# Editing a minibinder against a Bacillales sporulation protein

The target is a sporulation protein from Bacillales.

Target sequence: MDRTLGYLREILSNYTDQYPAAQKIYLKIKDGQLRSEEELINELTGKEASFLNHILPQEIKHAKEASDTERVTQLSEVYELILM

Starting binder: SELERKVAIARERIAKFEQLIEVYEELAGRVSPDDAEELRKLIERAEMRIAIFEKKIARLQALIEEEKNQ

Co-folded model of the target and the binder:
Amino acid sequence: MDRTLGYLREILSNYTDQYPAAQKIYLKIKDGQLRSEEELINELTGKEASFLNHILPQEIKHAKEASDTERVTQLSEVYELILM
Amino acid sequence: SELERKVAIARERIAKFEQLIEVYEELAGRVSPDDAEELRKLIERAEMRIAIFEKKIARLQALIEEEKNQ
Repeated sequence: MDRTLGYLREILSNYTDQYPAAQKIYLKIKDGQLRSEEELINELTGKEASFLNHILPQEIKHAKEASDTERVTQLSEVYELILM
Repeated sequence: SELERKVAIARERIAKFEQLIEVYEELAGRVSPDDAEELRKLIERAEMRIAIFEKKIARLQALIEEEKNQ
């Protein structure tokens, strides 16, 4: 599994109970045909992209506060590709 | 405008990935077959990012044109 997709799956697991978009993105990653975040971005619906655009700034902030520089880097790459 | 700023950002990112592809293509002619195959994978990923940003530019430019017509 791509390292970036692993970080995404981890943060999404906190949202799947309340947000259908989170569950749908989580399953796309878990079902395992995606090789990279670029492939994921190409498969997102508008609602799914909007959901990630909403949560990623908060998750990046949390990663910075925890000094988790690899997580900051990987989540920021996804946020850059969304460009909303 | 904010839309025009986003177009500029996307174009800058495309230019970055185009430069990376040029470097990878040059290196691929000078390394082992296994290393050249790894470089081709990096080129493919960069091309996918370029395509992502090209789609965003097209959508943003359509929105800019709609604003001019309102």

Every structure and binding outcome here comes from computation, and nothing has been measured.

1. Problem: What does F53H, in the binder's second helix, do to binding? Solution: It is expected to hurt. Phe53 rests against target Leu81 and Leu83, and with histidine the binder has no reliable placement. A smaller, more polar ring probably suits these leucines poorly. The starting design remains the parent, the best design so far.

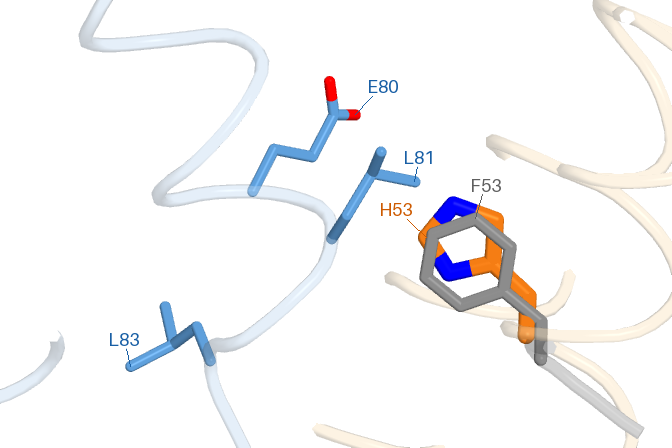
F53H beside target Glu80, Leu81 and Leu83, with the old side chain gray, the new one orange and target residues blue. These views use one predicted model apiece and draw its polar contacts as dashes; only those that persist from model to model count as bonds in the text.

2. Problem: How does R13G/K16Y, in the first helix, fare? Solution: Computed binding goes down, and the parent stays. Binder Arg13 lies against target Glu80 and hydrogen-bonds to its backbone, while Lys16 has no steady partner. The variant's position is uncertain. Glycine removes a contacting side chain and may loosen the helix, though the two edits cannot be separated.

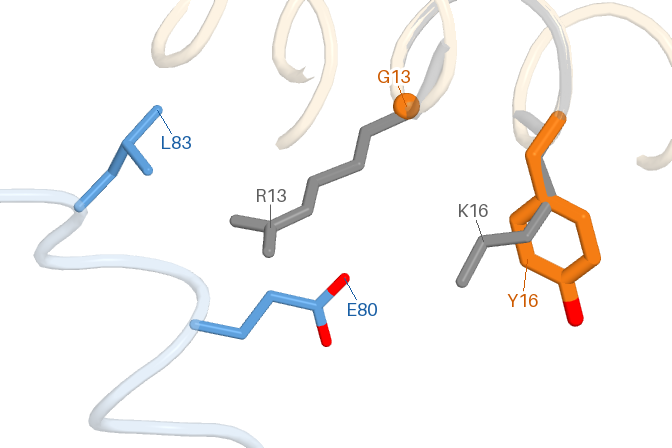
R13G/K16Y overlaid on the parent's pose, near target Glu80 and Leu83.

3. Problem: What about R13Y alone? Solution: Predicted binding is about the same, so the edit is not kept. Tyrosine gives up the backbone hydrogen bond but still leans on target Glu80, which suggests that this bond is dispensable.

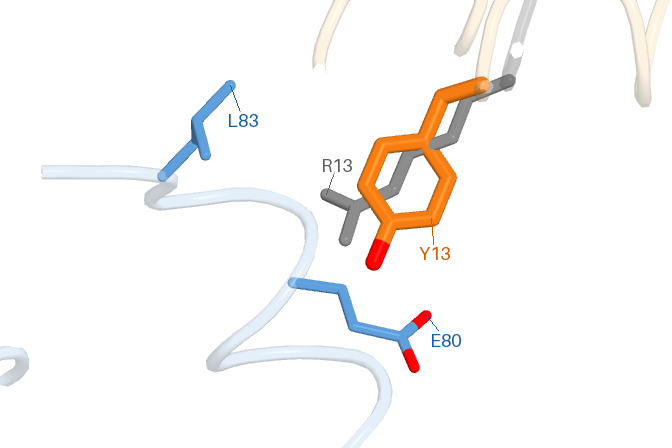
R13Y beside target Glu80 and Leu83.

4. Problem: What follows from R49V, in the second helix? Solution: The modelled interaction gets weaker. Binder Arg49 forms salt bridges with target Glu37, Glu38 and Glu77 and also touches Leu81. With valine, no dependable pose emerges, probably because a short, neutral side chain cannot bridge this acidic cluster. Arg49 stays.

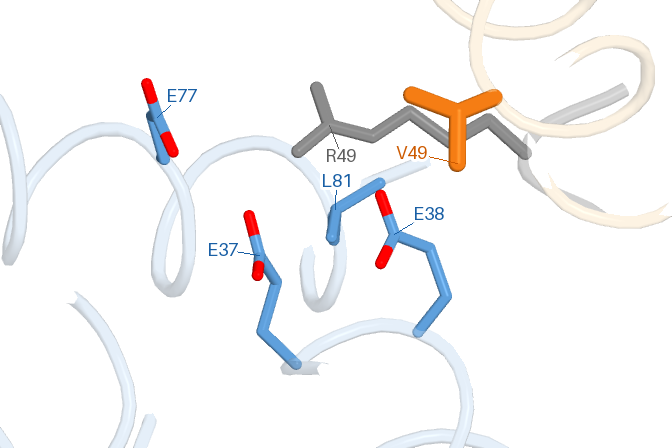
R49V with target Glu37, Glu38, Glu77 and Leu81.

5. Problem: How does K6F/I9W/R45Q/F53L, spanning both helices, compare with the parent? Solution: It is expected to hurt and is dropped. In the parent, Lys6 and Ile9 only graze the target's C-terminal end, Arg45 pairs with target Asp2, Glu37 and Glu38, and Phe53 meets the two leucines. The variant cannot be placed with confidence. Losing the arginine's charge or the ring at 53 could each contribute.

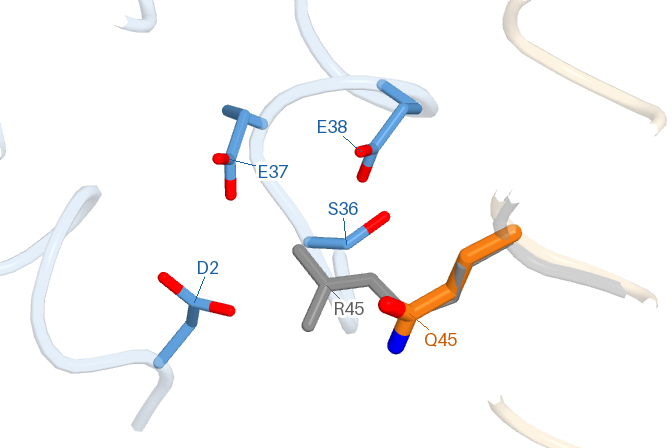
R45Q overlaid on the parent's pose, near target Asp2, Ser36, Glu37 and Glu38.

6. Problem: What happens with I9Y/R45E/R49Y/I52L? Solution: Computed binding falls, leaving the parent in place. Both binder arginines facing the acidic cluster disappear, along with Ile52, which sits against target Glu38 and Ile41. No convincing complex is predicted. Repulsion of the new Glu45 is plausible, but this round does not isolate it.

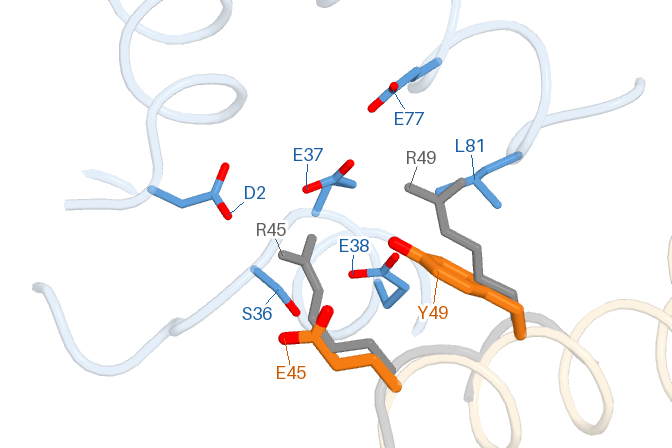
R49Y and R45E overlaid on the parent's pose, near target Asp2, Glu37, Glu38, Glu77 and Leu81.

7. Problem: Does F17Y, in the first helix, change anything? Solution: It is expected to help. Binder Phe17 has no steady target contact, whereas Tyr17 hydrogen-bonds to target Glu80. The added hydroxyl apparently gives the ring a way to engage this acidic residue. This variant becomes the parent.

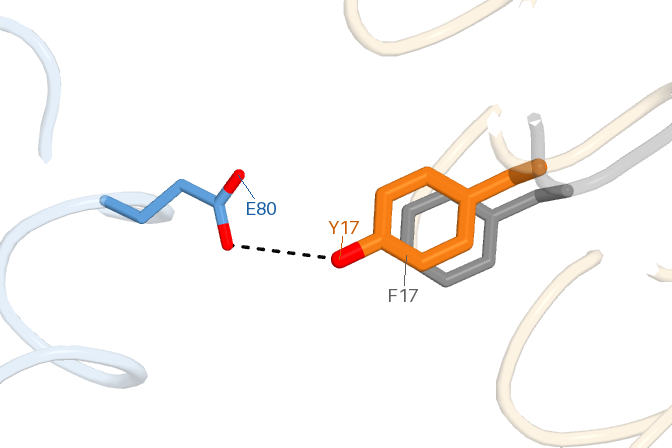
F17Y beside target Glu80.

8. Problem: What is the effect of D35E, early in the second helix? Solution: The modelled interaction holds level, and the edit is left behind. Neither acid at binder position 35 makes lasting contact with the target. Binder Ile9 settles against target Leu83, without evident benefit.

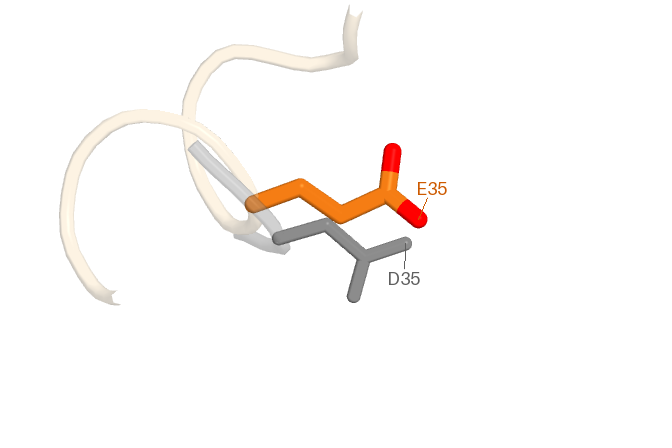
D35E, with no target residue close enough to draw.

9. Problem: How does K56H/L60F, late in the second helix, fare? Solution: Computed binding goes up sharply, and both edits enter the parent. Like the lysine, His56 hydrogen-bonds to the backbone of target Leu81 and Ile82. Phe60 rests on target Leu83, whereas Leu60 has no steady contact, and binder Arg59 gains a bond to the Leu83 backbone. Fuller coverage of this hydrophobic end may outweigh the salt bridges that binder Arg13 and Lys16 lose with target Glu80, though neither edit is tested alone.

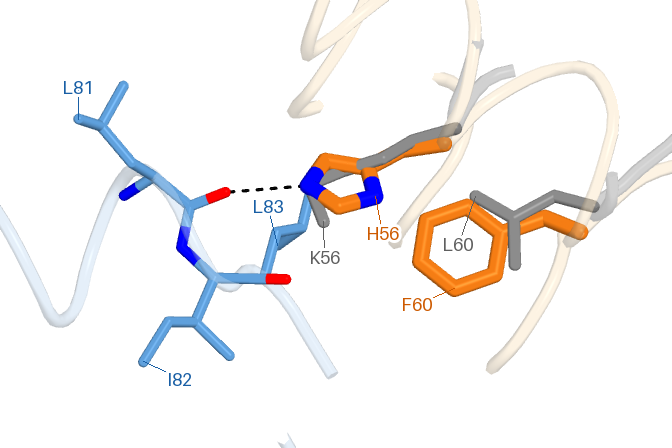
K56H/L60F with target Leu81, Ile82 and Leu83.

10. Problem: What does D34G/E37A do, removing two acids from the binder's second helix? Solution: Predicted binding barely moves, so the parent stands. Neither position engages the target before or after. Binder Arg45 loses its salt bridge to target Asp2, hinting that this pairing matters little.

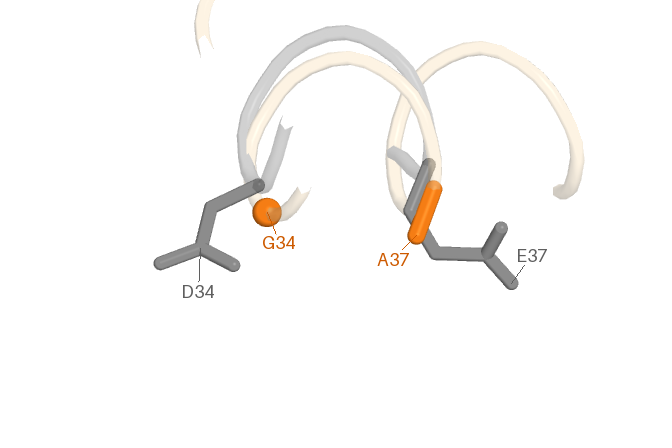
D34G/E37A, with no target residue near enough to show.

11. Problem: And R13H/R59Y, one edit in each helix? Solution: The modelled interaction weakens, and the pair is discarded. His13 still touches target Glu80 but lacks the backbone bond, and Tyr59 loses the bond to target Leu83. Binder Lys6 also lets go of target Met84, although Ile9 gains contact with Leu83. Since round 3 tolerates losing the bond at 13, a looser hold on the target's tail seems the likelier cause.

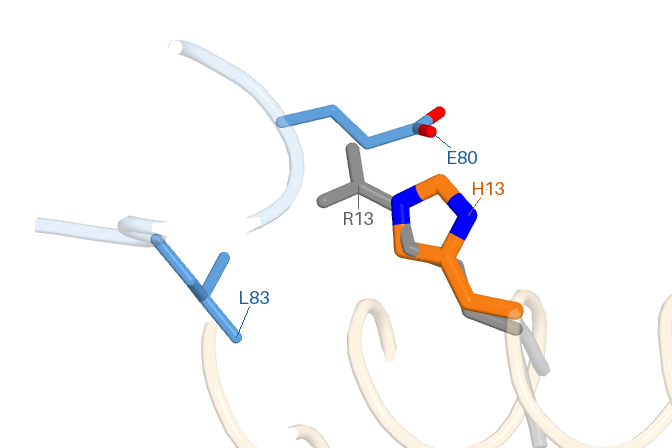
R13H beside target Glu80 and Leu83.

12. Problem: What comes of R45H/M48D, midway along the second helix? Solution: It is expected to hurt. His45 offers a hydrogen bond to target Glu38 in place of arginine's salt bridges, and Asp48 puts a negative charge where methionine rests against that same glutamate. Lost attraction and added repulsion probably outweigh the gains elsewhere, including links from binder Lys16 and Tyr17 to target Glu80. The parent is unchanged.

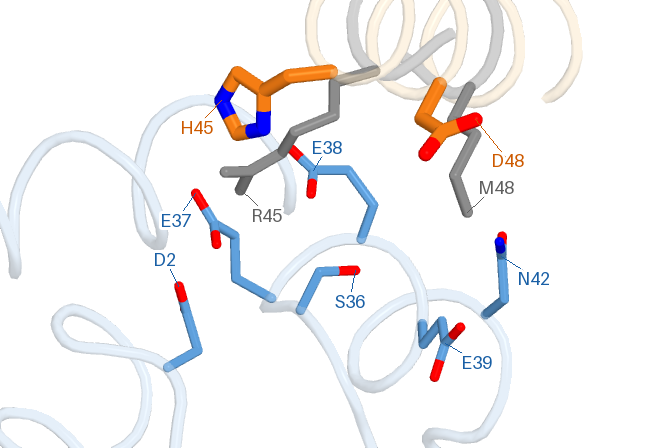
R45H/M48D with target Asp2, Glu37, Glu38 and Glu39.

13. Problem: Where does R13K/F53T/K55D/R59Y lead? Solution: Computed binding drops steeply, and no edit is kept. The parent's Arg13, Phe53 and Arg59 all hold the target between Glu80 and Leu83, while Lys55 only brushes target Asn42. The variant has no trustworthy pose. Stripping several contacts from one stretch could explain this, but no single edit can be blamed.

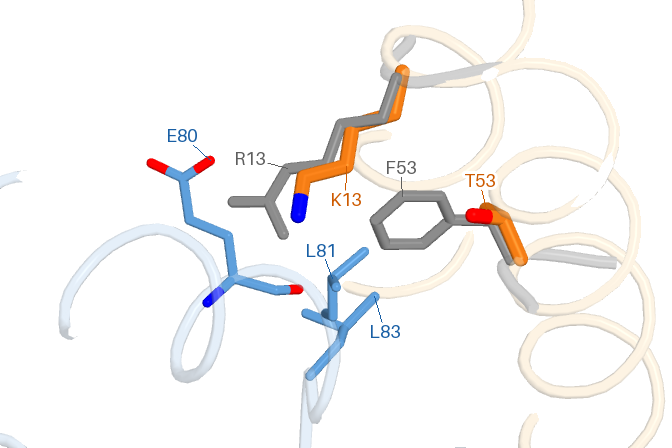
R13K and F53T overlaid on the parent's pose, near target Glu80, Leu81 and Leu83.

14. Problem: How does K6A/I9F/A10T/M48Y, mostly in the first helix, compare? Solution: The modelled interaction gets much weaker, so the parent stays. Binder Lys6 bonds to the backbone of target Met84, Ile9 and Ala10 skim target Leu83, and Met48 lies on target Glu38. Losing the lysine or crowding the interface might be responsible, but the variant's placement is too uncertain to tell.

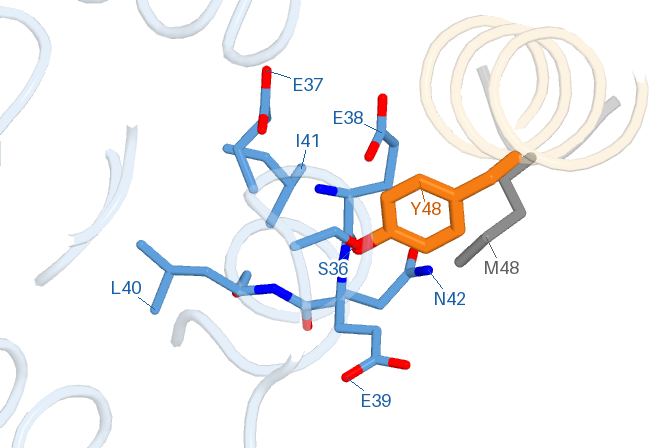
M48Y overlaid on the parent's pose, beside target Ser36 through Asn42.

15. Problem: What does R49Y/I52V do in the second helix? Solution: It is expected to hurt a great deal and is not adopted. Tyr49 hydrogen-bonds to target Glu77 and touches Leu81, and Val52 keeps isoleucine's partners while adding Leu81. However, the Arg49 salt bridges vanish, as do the Arg45 bridge to target Glu38 and the Arg59 bond to target Leu83. New links to target Glu80 do not compensate. Together with round 4, this points to a need for positive charge at 49.

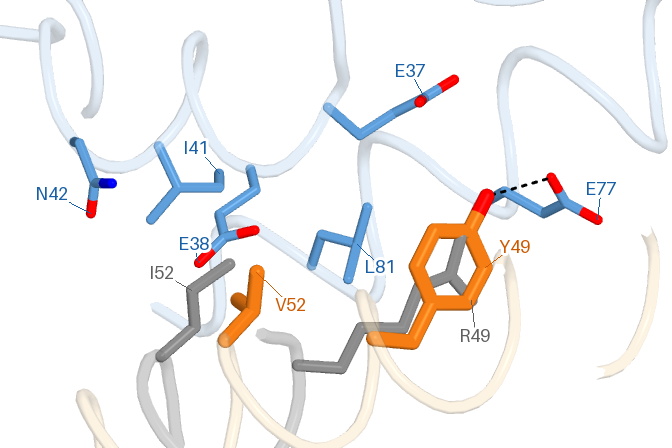
R49Y/I52V with target Glu37, Glu38, Ile41, Glu77 and Leu81.

16. Problem: What results from E2R/R13Y/K41Y/A46L, two edits in each helix? Solution: Computed binding goes up, and all four join the parent. Unlike the lysine it replaces, Tyr41 hydrogen-bonds to the backbone of target Arg35, and binder Arg45 now nestles against target Ser36 and Glu38. Tyr13 stays on target Glu80 while binder Phe53 leaves it. Arg2 only grazes target Met84, and Leu46 has no steady partner. Because R13Y is neutral in round 3, the contacts around Tyr41 are a plausible but unproven explanation.

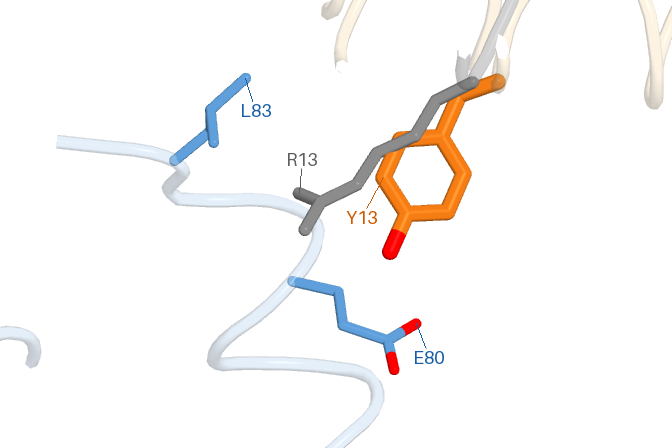
R13Y with target Glu80 and Leu83.

17. Problem: Does A10S/P33G shift the balance? Solution: Predicted binding is essentially unchanged, and the parent is retained. In the binder's first helix, Ser10 brushes target Leu83 as lightly as alanine does. Position 33, at the start of the second helix, makes no steady contact either way.

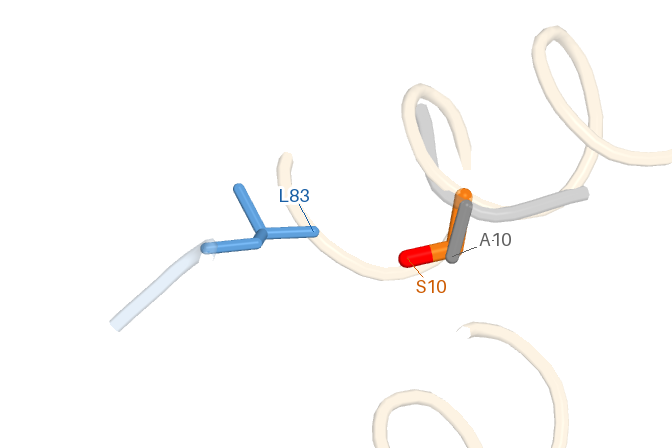
A10S beside target Leu83.

18. Problem: What about E26D/R40E, one edit per helix? Solution: The modelled interaction stays about level, and neither edit is carried forward. Neither binder position holds the target before or after, which probably explains why even a charge reversal is tolerated.

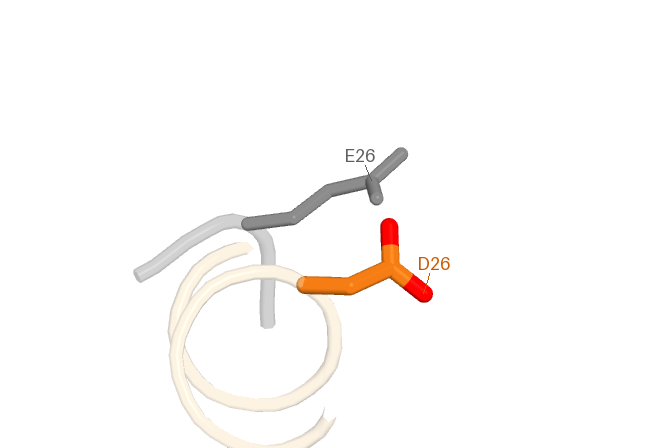
E26D, with no target residue within drawing range.

19. Problem: How does Y13K/Y41E/E44W/M48S fare? Solution: Computed binding goes down, so the parent remains. Lys13 gains a salt bridge with target Glu80, but target Arg35 loses both its backbone bond from Tyr41 and its salt bridge from Glu44. Ser48 touches target Glu38 without methionine's reach to Glu39, and binder Arg45 no longer lies against target Ser36 and Glu38. This edge of the interface appears to lose more than the new bridge supplies.

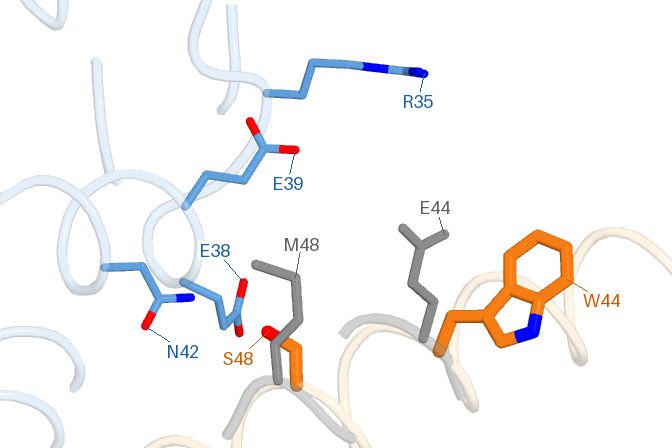
M48S and E44W with target Arg35, Glu38, Glu39 and Asn42.

The best design is the parent from round 16, carrying E2R/R13Y/F17Y/K41Y/A46L/K56H/L60F. Its predicted binding is far stronger than the starting design's, and its interface is modelled with confidence.

Final binder: SRLERKVAIAREYIAKYEQLIEVYEELAGRVSPDDAEELRYLIERLEMRIAIFEKHIARFQALIEEEKNQ

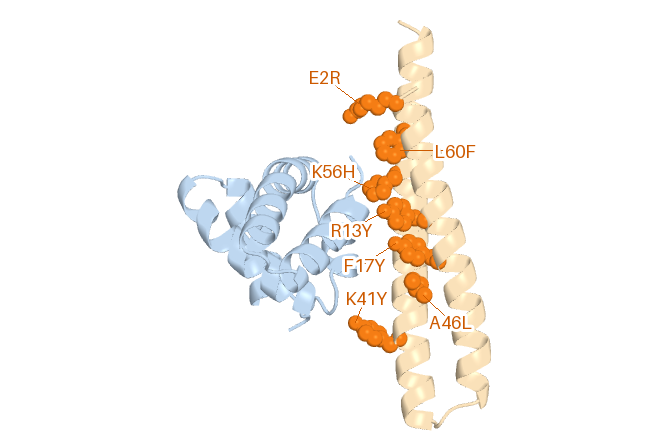
The whole final complex, with the target pale blue, the binder pale orange and side chains that differ from the start as orange spheres.

The predictions favor a binder whose second helix meets an acidic patch and a hydrophobic tail. At the patch, they favor long, positive side chains: Arg45 and Arg49 pair with target Glu37 and Glu38, and Arg49 also reaches Glu77. Uncharged Met48 and Ile52 pack alongside, while Tyr41 and Glu44 hold target Arg35 by a hydrogen bond and a salt bridge.

At the tail, they favor aromatic rings, with Phe53 on target Leu81 and Leu83 and Phe60 on Leu83. Hydrogen-bond donors at binder positions 6, 56 and 59 engage the target backbone from Leu81 to Met84. Binder position 13 accepts arginine or tyrosine against target Glu80. Tyr17 is expected to help when introduced, though its bond is not a steady feature of the final interface.

The predictions argue against replacing Arg49 or putting a smaller, polar residue at 53. On the weaker evidence of combined edits, they also disfavor removing Arg45, placing acids beside target Glu38 and giving up the backbone bonds to the tail. Edits confined to positions away from the target make little computed difference.